# Designing a minibinder against 6-O-methylguanine DNA methyltransferase

How do you cover a surface where arginines and acidic residues sit right beside aromatic rings? A binder has to bury the greasy parts without leaving charged groups cut off from both water and partners. That is the problem at this site on 6-O-methylguanine DNA methyltransferase, a DNA repair protein, here from the Bacteroidota/Chlorobiota group.

Target sequence: MAGSTSFFEQVWAVVAEIPPGRVTTYGDIAEHLGRRGAARTVGWALNEAVGTGLPCHRVVNRNGELTGRRHFETPHVMEERLRSEGVTFVGPNRVALDEHRWTPGKKNP

Starting minibinder, 67 residues: MSRKEKIREAFEAMQEEQRKELEARGLDFDEFFAYGDDEADEFPTDEEMLEIMREQERRFEKLIAAQ

Predicted starting complex, target first:
């Protein structure tokens, strides 16, 4: 019965809210959804969402690294999209996370 | 219920059961078994998640046996 939303669907709903020019982390999503320590499961949900129009490119690890990049059309797509949105980088495949971090739940950074 | 949904439910149940058992012993589940942001590399597949579950169960059994 479809009375509840699956964890995957909850992850996708949070990802849809990430603004352009901002990023969040797998752990931030997991903690927001009440599942501290489920960051890998968040990544599992993103495996199914790449290519669906959801901004999966805006989810990085806690070091700002683009760990999901191989699931995009080329390994450069994540970086290219993030740069086009104004996200800055501190190294190859690593965003300036402190400058661009968005925390789920509209608690406003 | 789909196979992916069954795997997710089994994983969540295992996590919750193991968390409760460790807490009852005064141990912090997150110290031993939580997966941080850096462990989300490469968006794991269903098969990779099954292997993660098996390894976690093995590690949990060894931890409990050592108590």
């Amino acid at each position: 019965m479809a009375g509840s939303t699956s964890f995957f669907e909850q992850v996708w709903a949070v990802v849809a809210e990430i603004p352009p020019g901002r990023v969040t982390t797998y752990g931030d999503i997991a903690e927001h959804l009440g599942r501290r320590g489920a960051a890998r499961t968040v990544g599992w949900a993103l495996n199914e969402a790449v290519g669906t129009g959801l901004p999966c490119h805006r989810v990085v690890n806690r070091n700002g690294e683009l760990t999901g990049r191989r699931h995009f059309e080329t390994p450069h797509v994540m970086e290219e999209r993030l740069r086009s949105e104004g996200v800055t980088f501190v190294g190859p495949n690593r965003v300036a996370l402190d400058e661009h971090r968005w925390t789920p739940g509209k608690k406003n950074p | 219920m789909s196979r992916k949904e069954k795997i997710r439910e089994a994983f969540e149940a295992m996590q919750e059961e193991q968390r409760k058992e460790l807490e009852a012993r005064g141990l912090d589940f997150d110290e031993f078994f939580a997966y941080g942001d850096d462990e989300a590399d490469e968006f794991p597949t269903d098969e990779e998640m099954l292997e993660i579950m098996r390894e976690q169960e093995r590690r949990f059994e060894k931890l409990i046996a050592a108590q």

All structures and binding changes below are computed predictions, not measurements. Each mutant is built on the best design so far, called the baseline, and every substitution is in the binder.

## 1. Y35V

The binder's loop residue Y35 forms backbone hydrogen bonds with target G37 and A39 and rests against target R40. The Y35V complex is predicted to be about as tight as the baseline's, and the substitution is not kept.

Valine preserves these contacts. Backbone hydrogen bonds need no aromatic ring, which probably explains the tolerance.

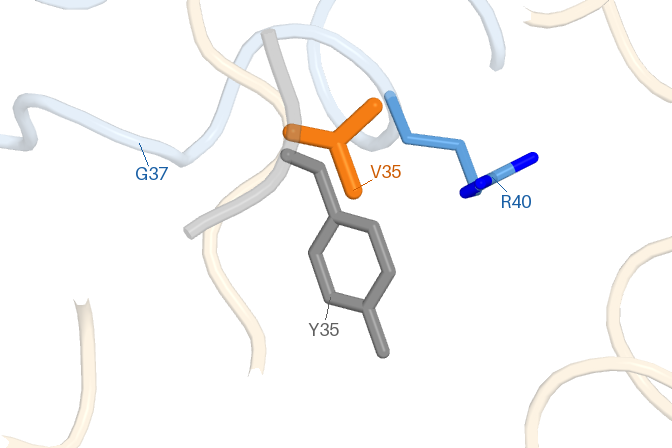
Y35V beside target G37 and R40, with the old side chain gray, the new one orange and target residues blue. In every panel, a dashed line is a polar contact in that particular model; the text counts only contacts that most of the models share.

## 2. D30W+D37N+A40T

Binder D30, in helix 2, grazes target R36. In the loop, D37 hydrogen-bonds to target T25 and the backbone of Y26 and G27, and touches Y26 and R62. Binder A40 also leans on Y26. Computed for D30W+D37N+A40T: weaker binding.

The mutant cannot be placed reliably on the target and is dropped. Carboxylates suit backbone NH groups, so neutralizing D37 may hurt, though the other substitutions could too.

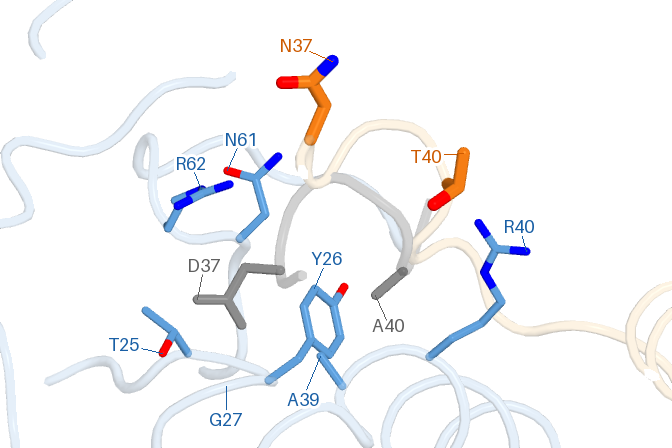
D37N and A40T overlaid on the earlier pose, near target T25, Y26, G27 and R62.

## 3. R8Y

R8, in binder helix 1, lies against target F8. If you make R8Y, predicted binding stays about where it is, so arginine remains.

Tyrosine reaches target F7, F8, T41 and W44 and hydrogen-bonds to R35, while binder Y35 loses its backbone bond to target G37. Gains and losses may cancel: a longer contact list need not mean a better design.

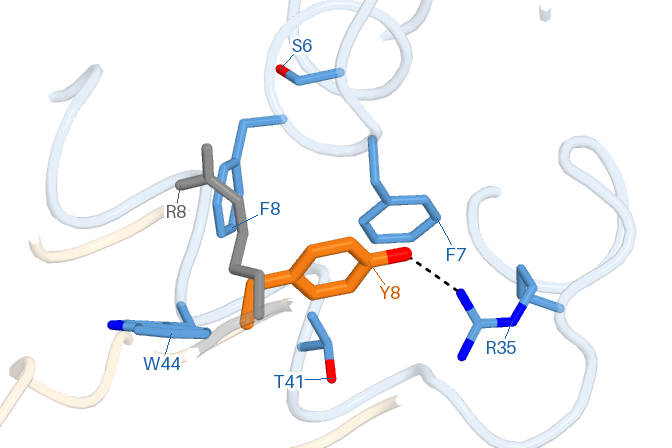
R8Y among target F7, F8, R35, T41 and W44.

## 4. P44A

The binder's loop residue P44 sits against target R40 and W44. The thing to know about P44A is that it weakens the predicted interaction.

No dependable bound arrangement emerges, and the baseline stands. Alanine offers less surface and restrains the backbone less than proline, and either could matter.

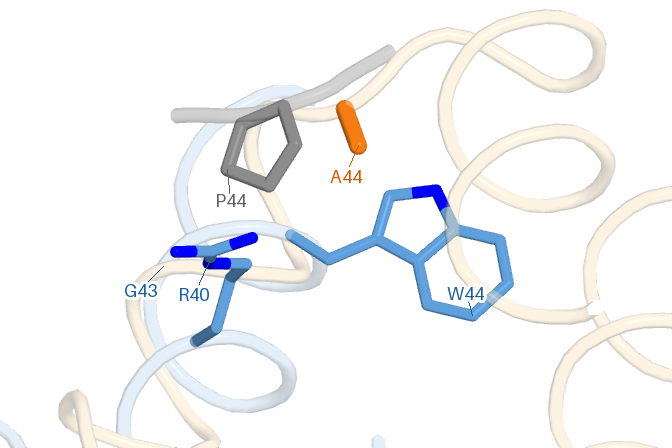
P44A superimposed on the earlier pose, with target R40, G43 and W44.

## 5. F43Y

Binder F43 projects from the loop among target Y26, G43, L46, N47, V50, G68 and H71. According to the prediction, F43Y binds worse than the baseline.

The mutant's placement is uncertain, and phenylalanine stays. Tyrosine adds only a hydroxyl, so a reasonable inference is that this pocket lacks either the room or a hydrogen-bond partner for it.

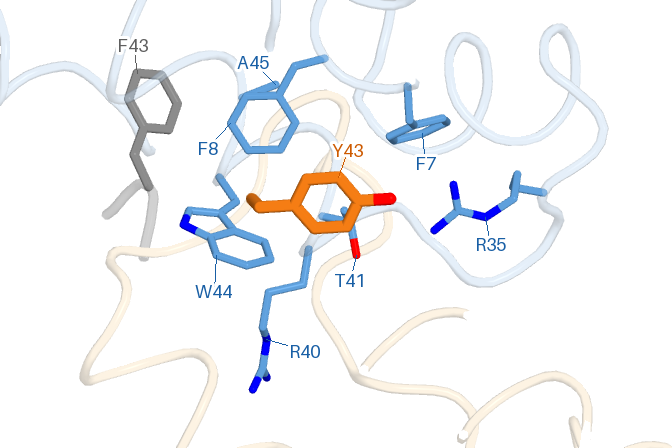
F43Y overlaid on the earlier pose, with target F7, F8, R40 and W44.

## 6. D41S+E42L+M49I

In the binder loop, D41 touches target T67 and E42 forms a salt bridge with target R70. M49, in helix 3, contacts target R40 and W44. The D41S+E42L+M49I complex is predicted to be looser than the baseline's.

It has no trustworthy pose and is set aside. Leucine cannot form the salt bridge, but that cost cannot be separated from the other changes.

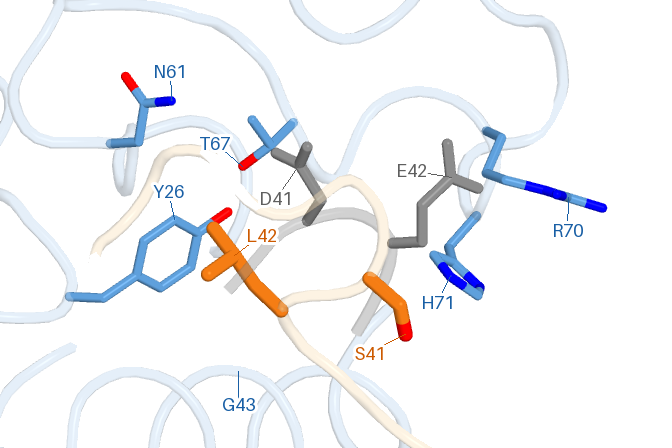
E42L and D41S laid onto the earlier pose, near target N61, T67, R70 and H71.

## 7. I7L+D30P+E42R

Binder I7, in helix 1, contacts target W44, while D30 skims target R36 and E42 pairs with target R70. Computed for I7L+D30P+E42R: weaker binding.

The bound geometry is unresolved, and the baseline holds. An arginine facing R70 could be repelled, and proline could disrupt helix 2, but neither is tested alone.

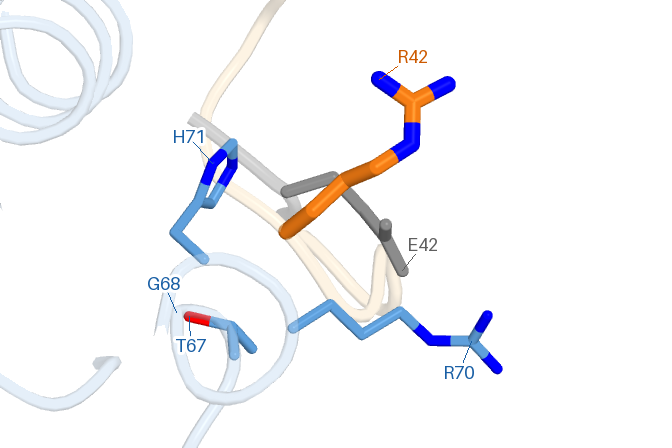
E42R with target T67, G68, R70 and H71.

## 8. Y35F+E42D+F43E

These are all binder loop positions: Y35 bonds to the target backbone, E42 pairs with target R70, and F43 fills the pocket by target L46 and V50. If you make Y35F+E42D+F43E, predicted binding goes down.

The mutant finds no convincing placement and is discarded. Burying a carboxylate in place of a phenyl ring is the obvious suspect, although the shorter acid at 42 may also reach R70 poorly.

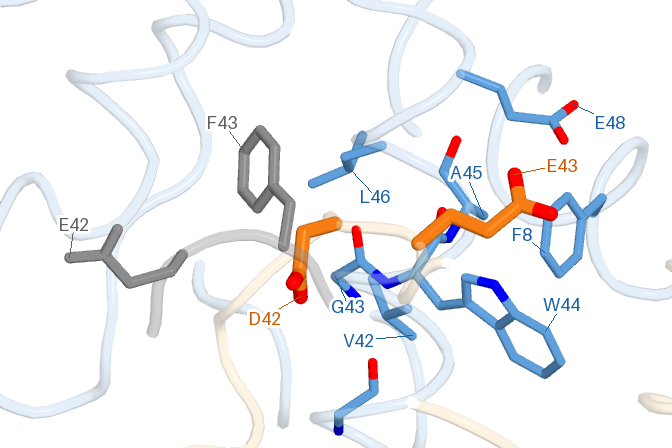
F43E and E42D superimposed on the earlier pose, with target R40, G43, W44 and L46.

## 9. E39F+A40G+F43E

In the binder loop, E39 has a backbone hydrogen bond with target R40, A40 touches target Y26, and F43 occupies its pocket. The thing to know about E39F+A40G+F43E is that it weakens the modelled interaction.

There is no reliable pose, and nothing is kept. F43E is again a plausible cause, but glycine could also loosen the loop, and E39F removes an acid near an arginine.

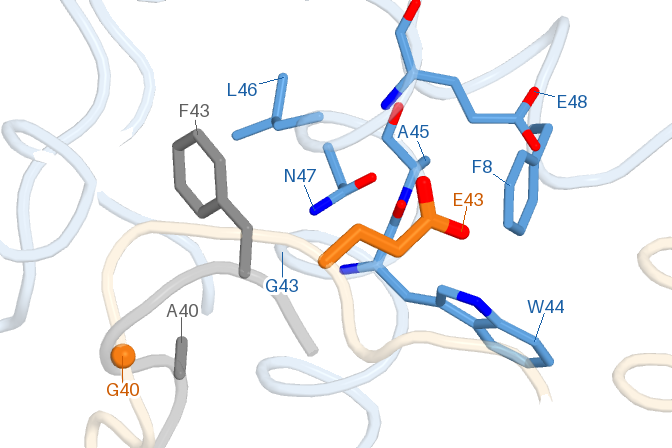
F43E and A40G overlaid on the earlier pose, with target G43, W44, L46 and N47.

## 10. Y35V+P44Y+E48V

Binder Y35 bonds to the backbone of target G37 and A39, and P44 rests on target R40 and W44. The binder's E48, in helix 3, makes no lasting target contact. According to the prediction, Y35V+P44Y+E48V binds better than the baseline, and it takes over that role.

V35 keeps the backbone bonds, and V48 still has no steady partner. Y44 lies against target R40, G43 and W44 and adds a backbone hydrogen bond with G43, while binder E42 gains a hydrogen bond to target H71. An aromatic ring suits arginine and tryptophan neighbors, and Y35V alone changes little, so P44Y is an attractive explanation. No mutant isolates it, however.

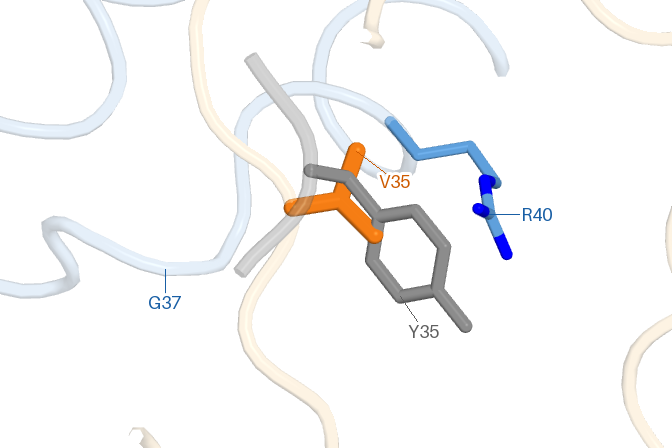
Y35V next to target G37 and R40.

## 11. T45N

Binder T45, at the end of the loop, only brushes target W44, N47 and H71. The T45N complex is predicted to hold together less tightly than the baseline's, so threonine stays.

Asparagine still brushes W44 and N47 but no longer H71. So small a change in contacts does not explain the result.

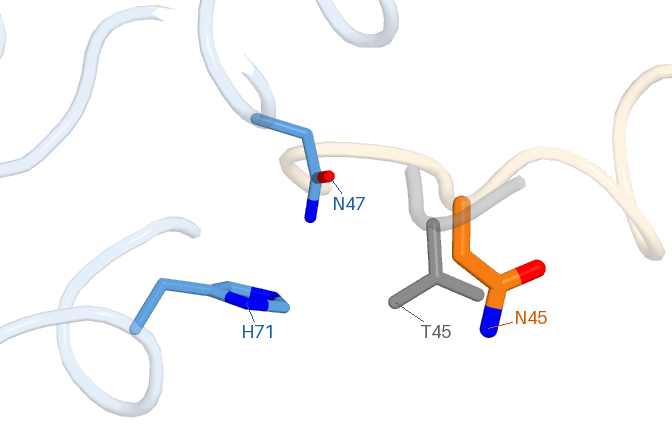
T45N near target N47 and H71.

## 12. I52Q

I52, in binder helix 3, presses against target R40. Computed for I52Q: tighter binding, making this the new baseline.

Glutamine keeps the contact and adds a hydrogen bond to R40. It probably suits arginine because its methylenes can lie along the side chain while its amide offers a polar partner, which isoleucine cannot.

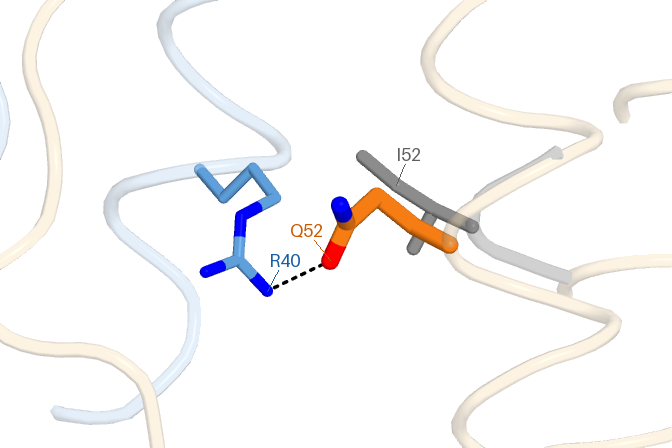
I52Q beside target R40.

## 13. V35Y+A40G+Y44P

In the binder loop, V35 bonds to the backbone of target G37 and A39, A40 touches target Y26 and A39, and Y44 covers target R40, G43 and W44. If you make V35Y+A40G+Y44P, predicted binding falls sharply.

No credible pose remains, and the mutant is rejected. Since tyrosine and valine perform alike at 35 in the starting design, suspicion falls on losing the Y44 ring, the A40 methyl, or both.

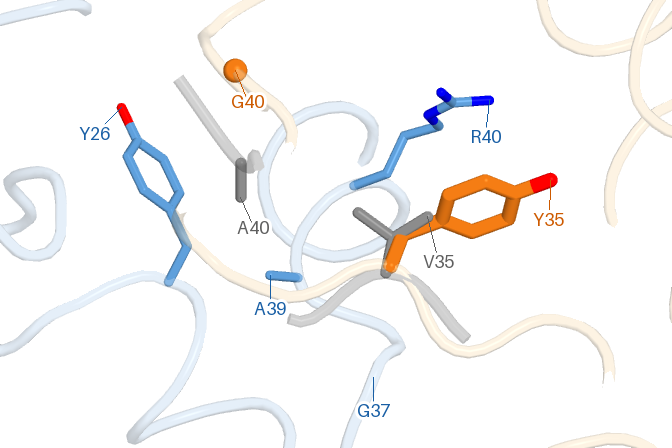
V35Y and A40G with target Y26, G37, A39 and R40.

## 14. D37S+D41A+Y44L

Binder D37 hydrogen-bonds to target T25 and the G27 backbone. D41 now hydrogen-bonds to target N61 and touches T67, while Y44 lies on target R40, G43 and W44. The thing to know about D37S+D41A+Y44L is that it greatly weakens the predicted interaction, so the baseline stands.

L44 keeps the backbone bond with target G43, but S37 disengages and A41 shifts toward target Y26 and A39. Binder D38 takes over the bonds to T25 and G27, and V35 loses its backbone bonds to the target. This suggests a loop slipping out of register without its aspartates, though the blame cannot be divided.

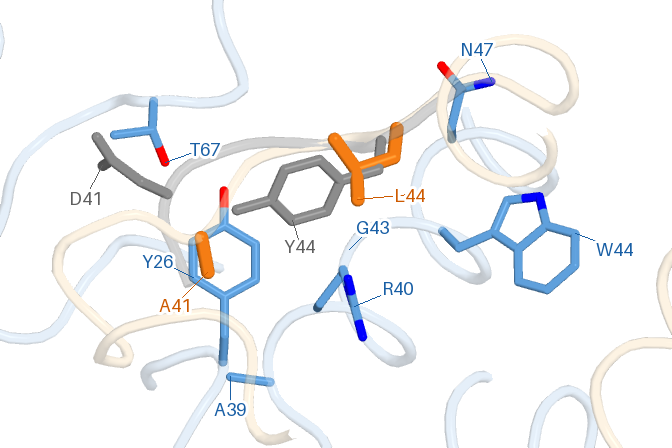
Y44L and D41A among target Y26, A39, R40, G43, W44, N47 and T67.

## 15. A34G

The binder's loop residue A34 sits against target G37. According to the prediction, A34G binds better than the baseline, and it is carried forward.

Glycine hardly touches G37, but new backbone hydrogen bonds link binder D37 with target R62 and binder E42 with target Y26. E42 also gives up its packing against target H71. Glycine's conformational freedom may let the rest of the loop settle more favorably.

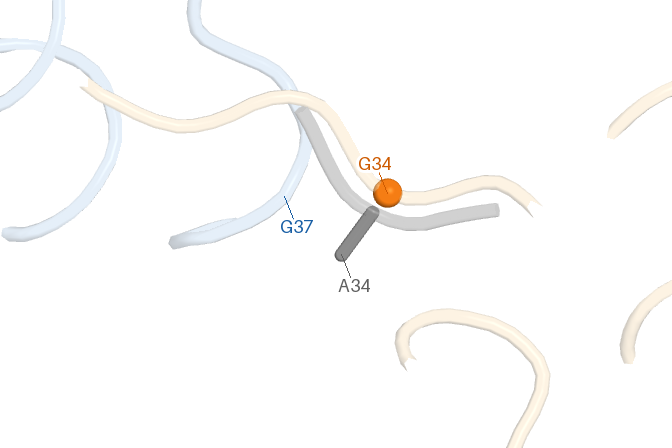
A34G beside target G37.

## 16. D41S

Binder D41 hydrogen-bonds to target N61 and touches T67, with the like-charged target E65 nearby. The D41S complex is predicted to be far looser than the baseline's, and aspartate is retained.

Serine loses the N61 bond, instead touching target Y26 and making a backbone hydrogen bond with T67. Binder A40 comes away from target Y26 and A39, and D38 loses its backbone bond with target R62. Aspartate appears to position this stretch of loop, a benefit that seems to outweigh any repulsion from E65.

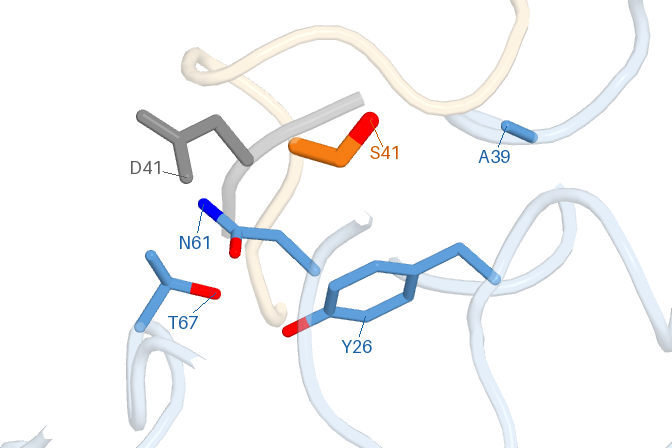
D41S with target Y26, A39, N61 and T67.

## 17. Y44P+Q52I+E57R

Binder Y44 contacts target R40, G43 and W44. In helix 3, Q52 hydrogen-bonds to target R40, and E57 has no regular target partner. Computed for Y44P+Q52I+E57R: much weaker binding.

The mutant cannot be positioned with confidence and is dropped. Removing both the ring and the amide around R40 is a likely cause, although E57R also adds positive charge to a binder facing an arginine-rich site.

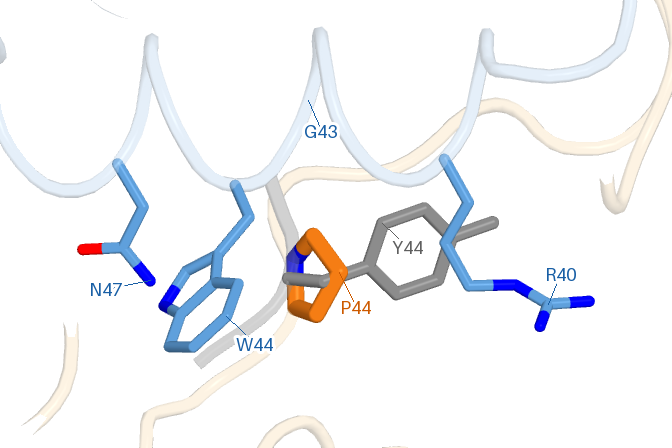
Y44P near target R40, G43, W44 and N47.

## 18. K4H

K4, in binder helix 1, now makes only glancing contact with target E48. If you make K4H, predicted binding goes down, so lysine stays.

Histidine rests against target E48 and hydrogen-bonds to it, so the contacts do not account for the loss. Reduced positive charge or poorer helix formation are possibilities.

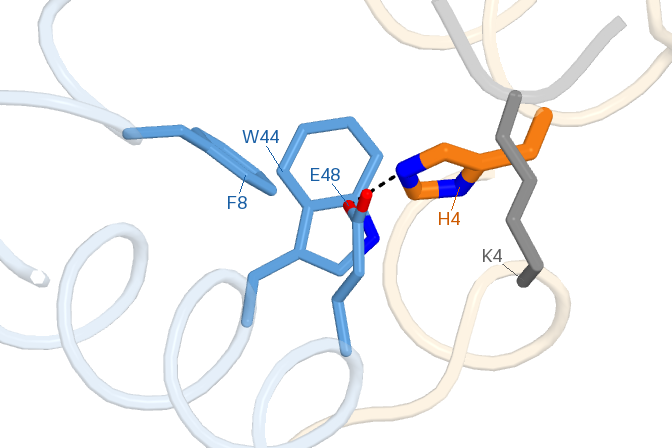
K4H with target F8, W44 and E48.

## What this target wants from a binder

The best design is mutant 15, which carries A34G+Y35V+P44Y+E48V+I52Q relative to the start. It is predicted to bind far better than the starting design, and its interface is modelled with confidence.

Final sequence: MSRKEKIREAFEAMQEEQRKELEARGLDFDEFFGVGDDEADEFYTDEVMLEQMREQERRFEKLIAAQ

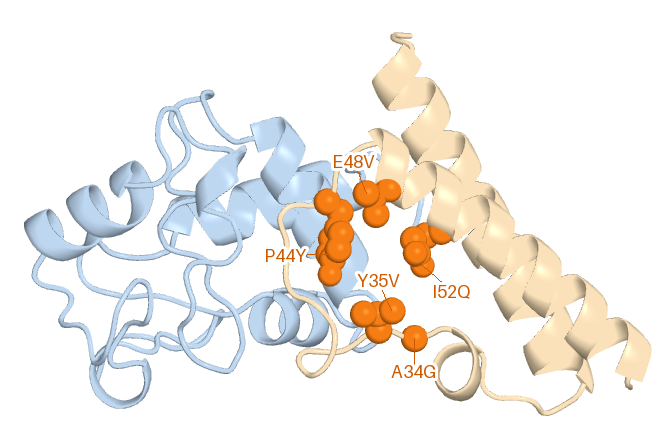
The whole final complex, with the target pale blue, the binder pale orange and side chains that differ from the start as orange spheres.

The predictions favor an interface carried mainly by the binder loop. They prefer phenylalanine at 43, in the pocket lined by target Y26, L46, V50 and H71, and aspartate at 41, bonding to target N61. Single substitutions support both choices. Less direct evidence, from combined substitutions, favors aspartate at 37 by target T25 and G27, glutamate at 42 by target R70 and H71, and tyrosine at 44 against target R40 and W44.

Around that core, the predictions favor glycine at binder position 34, threonine at 45, and glutamine at 52 as a polar partner for target R40. Position 35 bonds through its backbone and accepts valine or tyrosine. In the final model, binder I7, F11 and M49 add hydrophobic cover for target W44, though none is tested alone.

For predicted binding, avoid a polar or charged group at binder position 43, alanine at 44, histidine at 4, and removal of the loop's anchoring acids, even where a like charge sits nearby. Judge each substitution by how the whole loop sits afterward, because a new local contact can come with losses elsewhere.